Fitting a helical minibinder to a Flavobacterium metallo-hydrolase

How can a helix fit a surface made mostly of loops, where oily side chains lie among exposed backbone groups and lysines? Covering the oily parts is usually favorable, but polar groups that lose their water need new partners. That was the problem facing a 73-residue minibinder at this site on an MBL fold metallo-hydrolase from Flavobacterium.

The target sequence: MQLKIDRLINPYKESNTYLLSIDDKSVVMIDLGNYPTDLLIQYLKKNNKQLVAVFLTHEHSDHCSGINELATFHDFDLYCSEACAINIENEKQNLSCYIQDIKPFKILQKKRKVYDGELIQLGDFTFEIMITPGHSPGGISIFVKNFVFTGDTILEKGKPYLAFPHSNKSDYLNSITKLLNRIQNETILPGHGDDFQMTDSIRKKLKLTPEH

The starting binder: MDEEIEEVLEDLRNIDPDDKDMRALLFVKLVELIRERGADKEEVKPIRRELRKIIKDRGWEEVDLKELGLDID

All structures and changes in binding described here were computed by a model, not measured.

Trial 1 made the swap Glu32→Trp in the binder's second helix, and predicted binding was much weaker. The glutamate had rested against target Pro165 and hydrogen-bonded to the backbone of His166. Tryptophan only grazed target His166 and Ser167, suggesting that a large ring was no substitute for a well-placed hydrogen-bond acceptor.

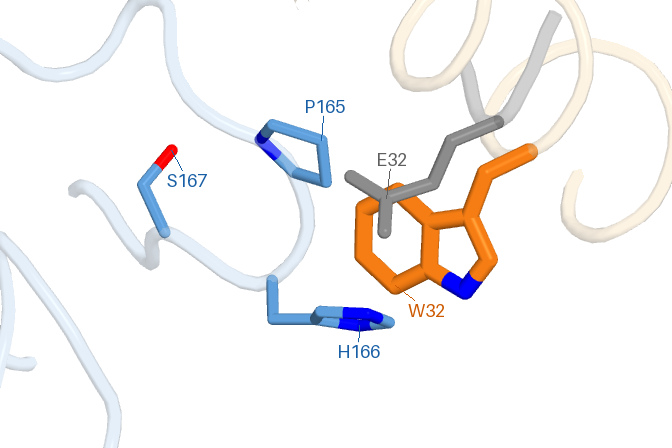
Glu32→Trp, with the old side chain in gray, the new one in orange, and target Pro165, His166 and Ser167 in blue. These views use one predicted model apiece and draw its polar contacts as dashes; the text follows the consensus of the predictions, so the two can differ.

Trial 2, Glu32→Asn, was also predicted to impair binding severely. Asparagine can form hydrogen bonds, but it found no lasting contact here, perhaps because it lacks glutamate's reach and charge. The starting design remained the template, the best design so far and the basis for the next trial.

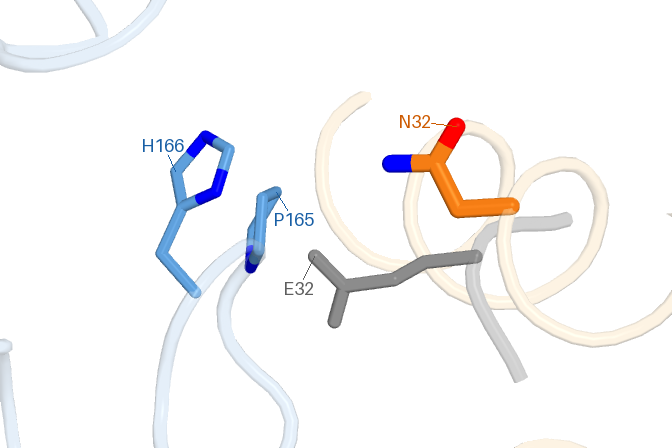
Glu32→Asn beside target Pro165 and His166.

Trial 3 combined Glu7→Ser, Met22→Lys and Leu25→Met, and the variant was predicted to bind more weakly. In the first helix, Ser7 gave up a salt bridge to target Lys169. In the second, Lys22 lay against target Tyr98, leaving the Tyr161 and Phe164 rings that methionine had covered. Met25 kept most of leucine's hydrophobic contacts but lost target Ile99. Any of these losses could have contributed.

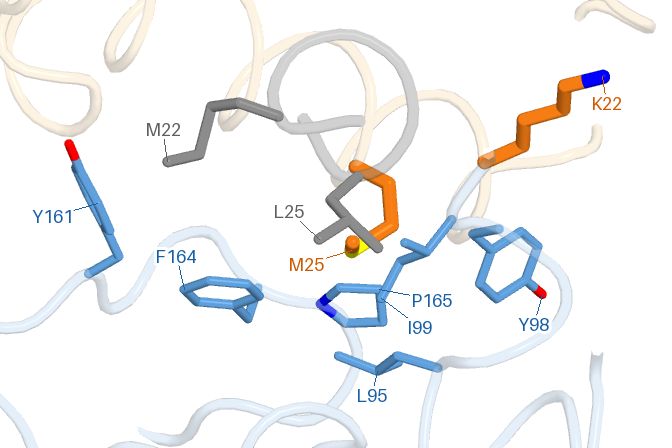
Leu25→Met and Met22→Lys among target Leu95, Tyr98, Ile99, Tyr161, Phe164 and Pro165.

With Asp11→Glu, Asp21→Glu and Glu32→Lys in trial 4, predicted binding was far weaker, and the binder could not be placed reliably. Asp21 had touched target Ile99 and hydrogen-bonded to Tyr12 and the Gln100 backbone, an arrangement that a longer side chain might upset. Lys32, meanwhile, put a positive charge where an acid had met the target backbone. The effects of the swaps could not be separated.

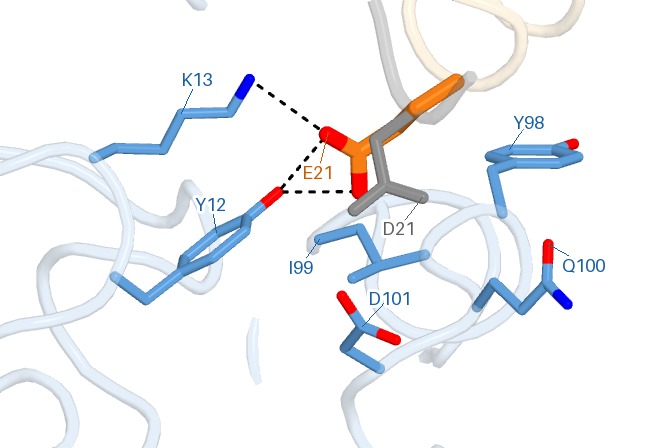
Asp21→Glu near target Tyr12, Ile99, Gln100 and Asp101.

Trial 5 brought together Asp11→Glu, Met22→Leu and Leu25→Met, which were predicted to improve binding. Asp11, in the first helix, had only brushed target Tyr161, whereas the longer glutamate lay against it and formed a hydrogen bond. Leu22 kept the contacts with target Tyr161 and Phe164, Met25 kept all of its predecessor's partners, and binder Lys20 now met target Gln100.

Since Met25 had also appeared in trial 3, the difference plausibly lay in its company: more reach at position 11, a nonpolar residue at 22 and an intact salt bridge at 7. This design became the template.

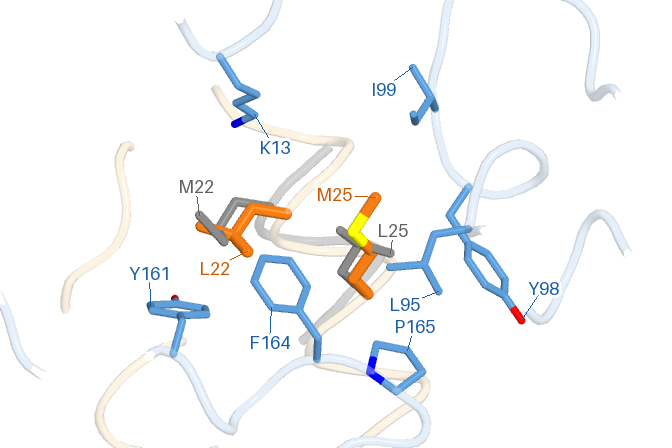
Leu25→Met and Met22→Leu among target Leu95, Tyr98, Ile99, Tyr161, Phe164 and Pro165.

In trial 6, Glu4→Asp was predicted to be harmless. Near the start of the first helix, simple contact with target Lys169 became a salt bridge. Charge pairs often gain little over their interactions with water, which may be why the new one brought no clear benefit. The template kept Glu4.

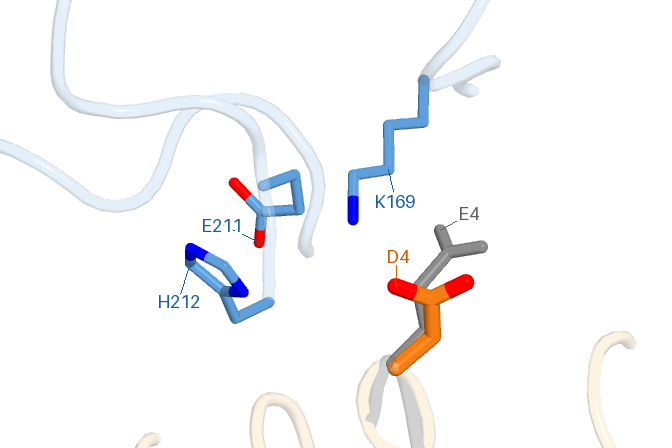
Glu4→Asp near target Lys169, Glu211 and His212.

The trial 7 variant, carrying Glu3→Tyr, Asp21→Glu and Glu32→Lys, was predicted to bind much more weakly. No dependable model of the complex emerged. Tyrosine removed the charge through which Glu3 had paired with target Lys169. The other swaps repeated those in trial 4, casting suspicion on that pair without showing which member mattered more.

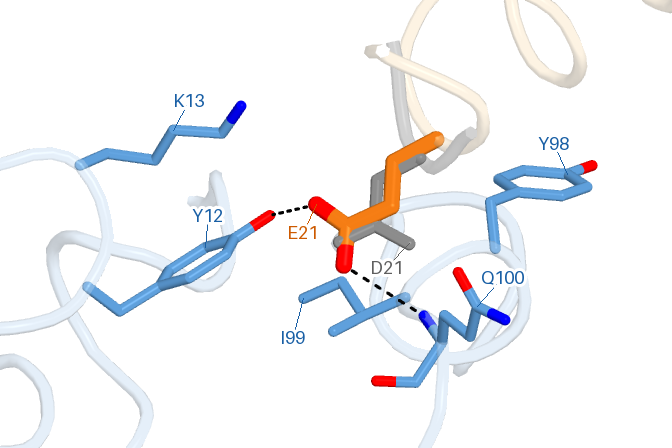
Asp21→Glu with target Tyr12, Lys13, Tyr98, Ile99 and Gln100.

Trial 8 introduced Glu7→Tyr, Val28→Ala and Lys29→Arg, and predicted binding was stronger. Tyr7 traded the salt bridge with target Lys169 for contact with Ala163 and His212, so a ring may have compensated where serine could not. Arg29 followed lysine's path along target Ala163, Phe164 and Pro165 and kept the hydrogen bond to the Ser167 backbone.

The smaller Ala28 let go of target Pro165 but stayed against Tyr98, which binder Ala24 now also touched, as though the second helix had settled closer to that ring. No swap could be credited alone, and all three entered the template.

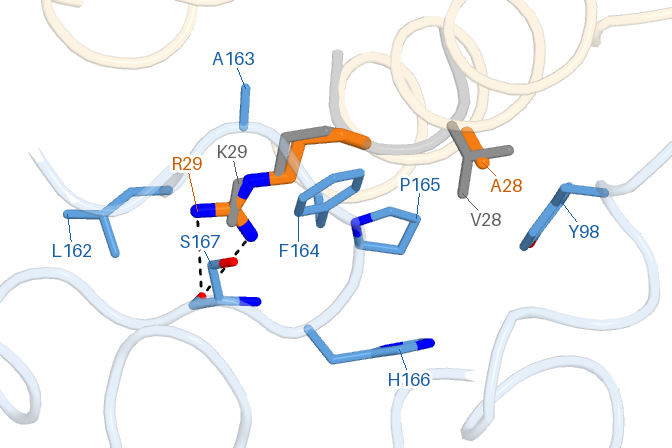
Lys29→Arg and Val28→Ala beside target Tyr98 and the loop from Leu162 to Ser167.

Arg48→Val, in trial 9, left predicted binding essentially unchanged. This position in the third helix had no persistent contact with the target in either form. Binder Met25 slipped away from target Ile99 at no evident cost, and the swap was not kept.

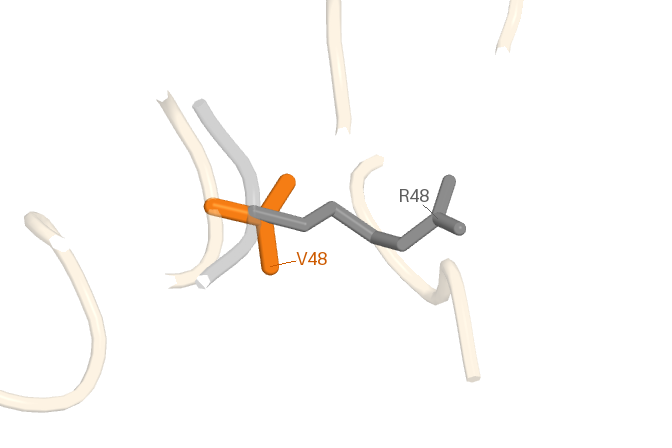
Arg48→Val, with no target residue near enough to draw.

Trial 10 tested Tyr7→Phe, Ala24→Gly and Glu32→Met, a set predicted to be harmful. Phe7 retained tyrosine's contacts, but Gly24 hardly reached target Tyr98, and glycine also tends to destabilize helices. Met32 lay against target Pro165 and His166 without glutamate's hydrogen bonds to the histidine's backbone and side chain. New contacts with target Phe164 and Pro165 elsewhere along the helix apparently did not make up the difference.

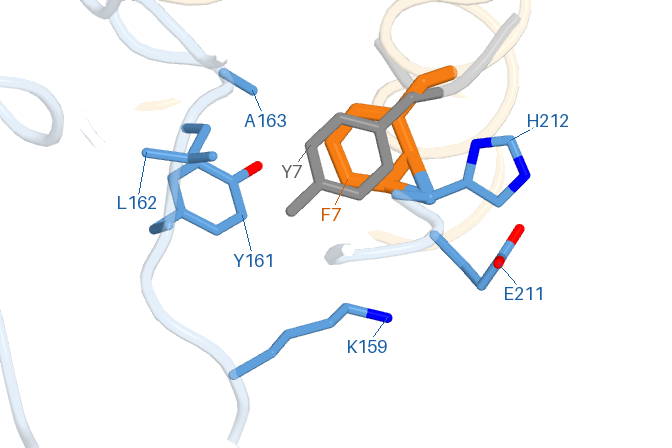
Tyr7→Phe near target Leu162, Ala163 and His212.

In trial 11, Glu3→Arg, Tyr7→Phe and Met25→Arg were predicted to impair binding greatly, leaving the binder's position uncertain. Met25 had sat among target Leu95, Tyr98, Ile99 and Phe164, probably a costly place to bury a charge. Arg3 could also have turned an attraction to target Lys169 into repulsion.

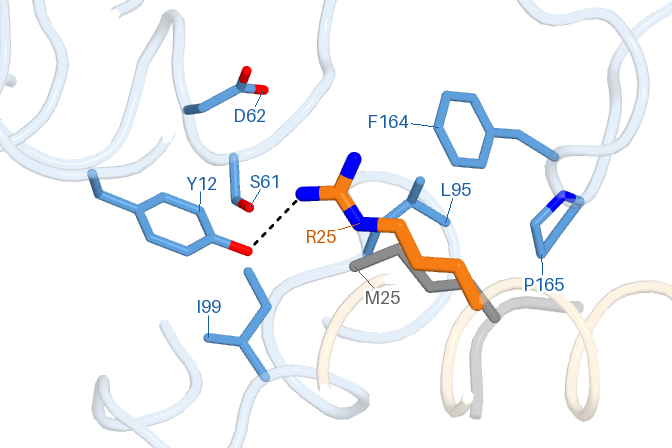
Met25→Arg with target Tyr12, Leu95, Ile99, Phe164 and Pro165.

Trial 12 made the swaps Glu4→Lys, Tyr7→Arg and Leu26→Phe, and predicted binding was far weaker. With no trustworthy structure, the new contacts were unknown. Added positive charge on the first helix, near target Lys169, was one possible cause, and the loss of the Tyr7 ring was another. The effect of enlarging Leu26, which had touched target Tyr161 and Ala163, could not be told apart.

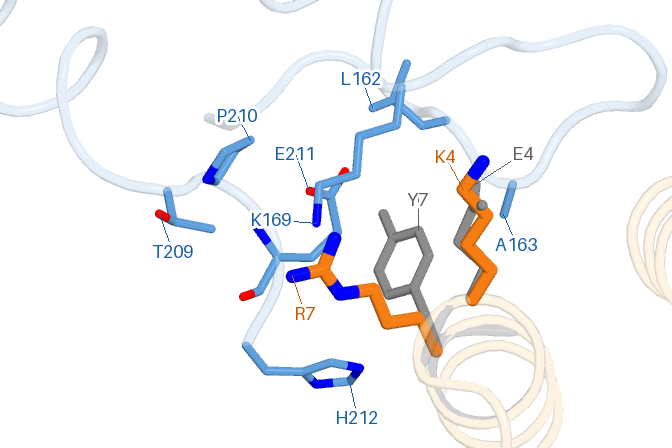
Tyr7→Arg and Glu4→Lys, with the variant laid onto the template's pose, near target Ala163, Lys169 and His212.

The lone swap in trial 13, Glu11→Gln, was predicted to be very harmful. Glutamate had leaned on target Tyr161 and hydrogen-bonded to it, while glutamine made no stable contact and the binder adopted a different pose. The side chains are nearly the same size, so charge or hydrogen-bonding pattern probably helped to position the binder.

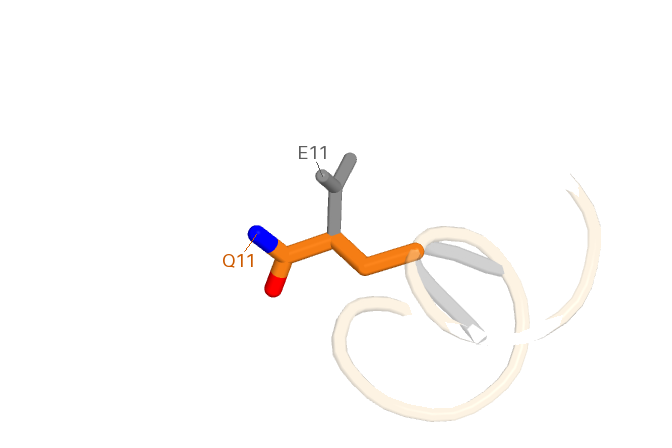
Glu11→Gln, with the old binder laid onto the new pose and no target residue near enough to draw.

After Met25→Ile in trial 14, the design was predicted to bind more weakly. Isoleucine stayed in the hydrophobic patch, exchanging target Ile99 for Pro165. Binder Glu11 and Leu22 both lost target Tyr161, although Tyr7 and Arg29 gained hydrogen bonds to the target backbone. Isoleucine branches closer to the main chain than leucine does, and methionine is unbranched, so its shape may have altered how the helix sat.

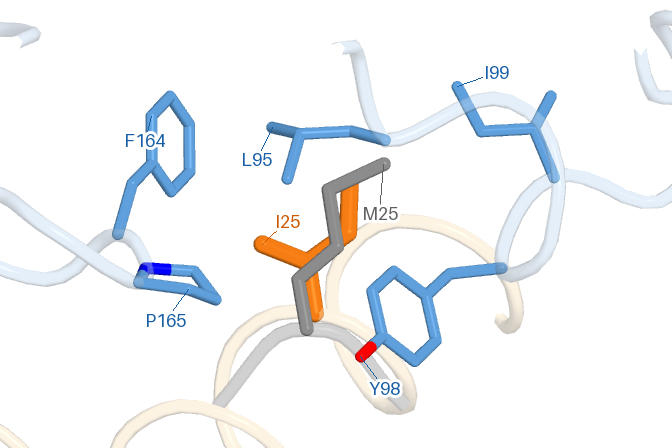
Met25→Ile among target Leu95, Tyr98, Ile99, Phe164 and Pro165.

Trial 15 tried Leu26→Phe alone, and the variant was predicted to bind more tightly. Leucine had touched target Tyr161 and Ala163, whereas phenylalanine met Ala163 and Phe164, possibly benefiting from contact between aromatic rings. Binder Tyr7 gained a hydrogen bond to the target's Pro160 backbone, and Glu4 regained contact with target Lys169.

Binder Glu11 and Leu22 again left target Tyr161, so that loss alone did not explain trial 14. Here Glu11 lay against target Ala163 and formed a salt bridge with Lys159. Phe26 joined the template, and its result suggested that the trouble in trial 12 had come from the positively charged swaps.

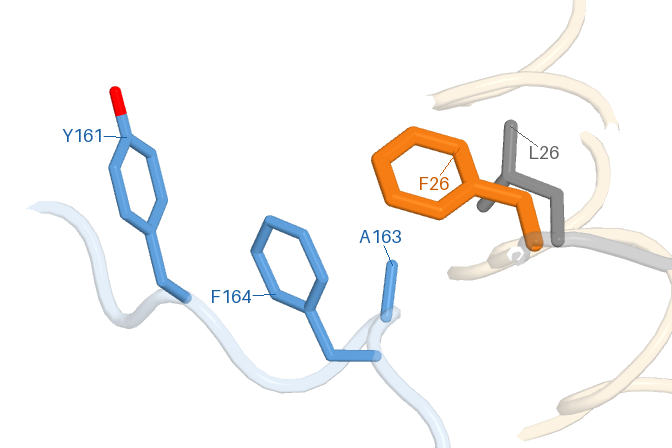
Leu26→Phe beside target Tyr161, Ala163 and Phe164.

Trial 16 combined Val8→Phe, Glu11→Gln and Asp19→Val, and predicted binding was much weaker. The binder found no convincing placement. The swaps removed the acids that had paired Glu11 with target Lys159 and the binder's loop residue Asp19 with target Lys13. Phenylalanine may also have been too bulky where Val8 had fitted against target Ala163.

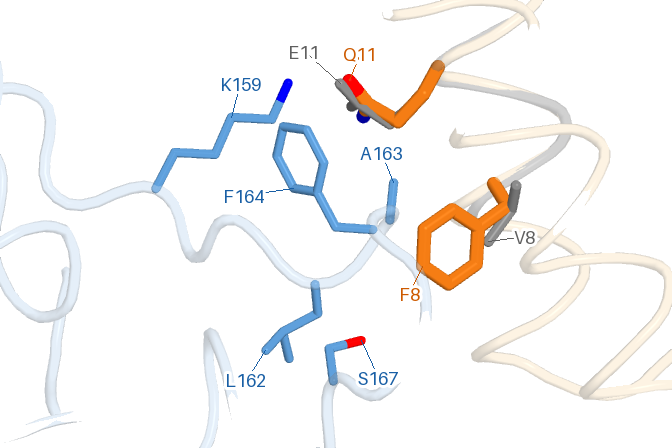
Glu11→Gln and Val8→Phe, with the variant laid onto the template's pose, near target Lys159, Ala163 and Phe164.

The best design overall came from trial 15 and was predicted to bind far more tightly than the start, with a confidently modelled interface. It carried Glu7→Tyr, Asp11→Glu, Met22→Leu, Leu25→Met, Leu26→Phe, Val28→Ala and Lys29→Arg.

Its sequence: MDEEIEYVLEELRNIDPDDKDLRAMFFARLVELIRERGADKEEVKPIRRELRKIIKDRGWEEVDLKELGLDID

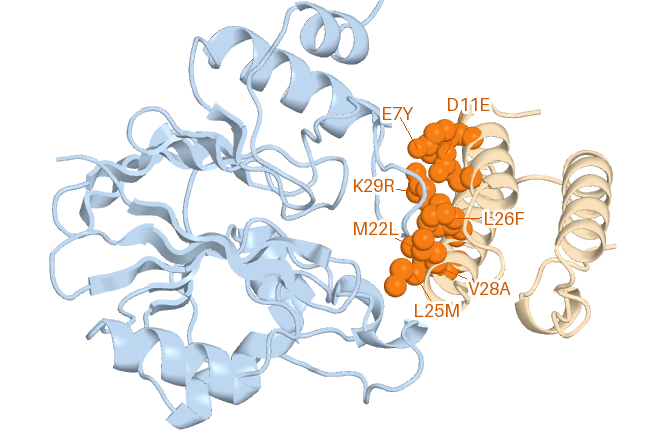
The whole final complex, with the target in pale blue, the binder in pale orange and side chains that differ from the start as orange spheres.

The predictions favored a nonpolar face on the binder's second helix: flexible Met25 among target Leu95, Tyr98, Ile99 and Phe164, Leu22 and aromatic Phe26 against Phe164, and alanines at 24 and 28 against Tyr98. Hydrogen bonds framed that face, from binder Asp21 to target Tyr12 and Gln100, from Arg29 to target Ser167, and from Glu32 to target His166. Elsewhere, the favored design placed Tyr7 along the target's Pro160 to Ala163 loop, and acids at 3, 11 and 19 opposite target Lys169, Lys159 and Lys13, respectively.

The clearest predicted preferences, each supported by single swaps, were glutamate at 11 and 32, methionine over isoleucine at 25, and phenylalanine over leucine at 26. Less certainly, because those swaps came in groups, the predictions argued against charges in the nonpolar face, glycine at 24, disturbing Asp19 or Asp21, and positive side chains near target Lys169.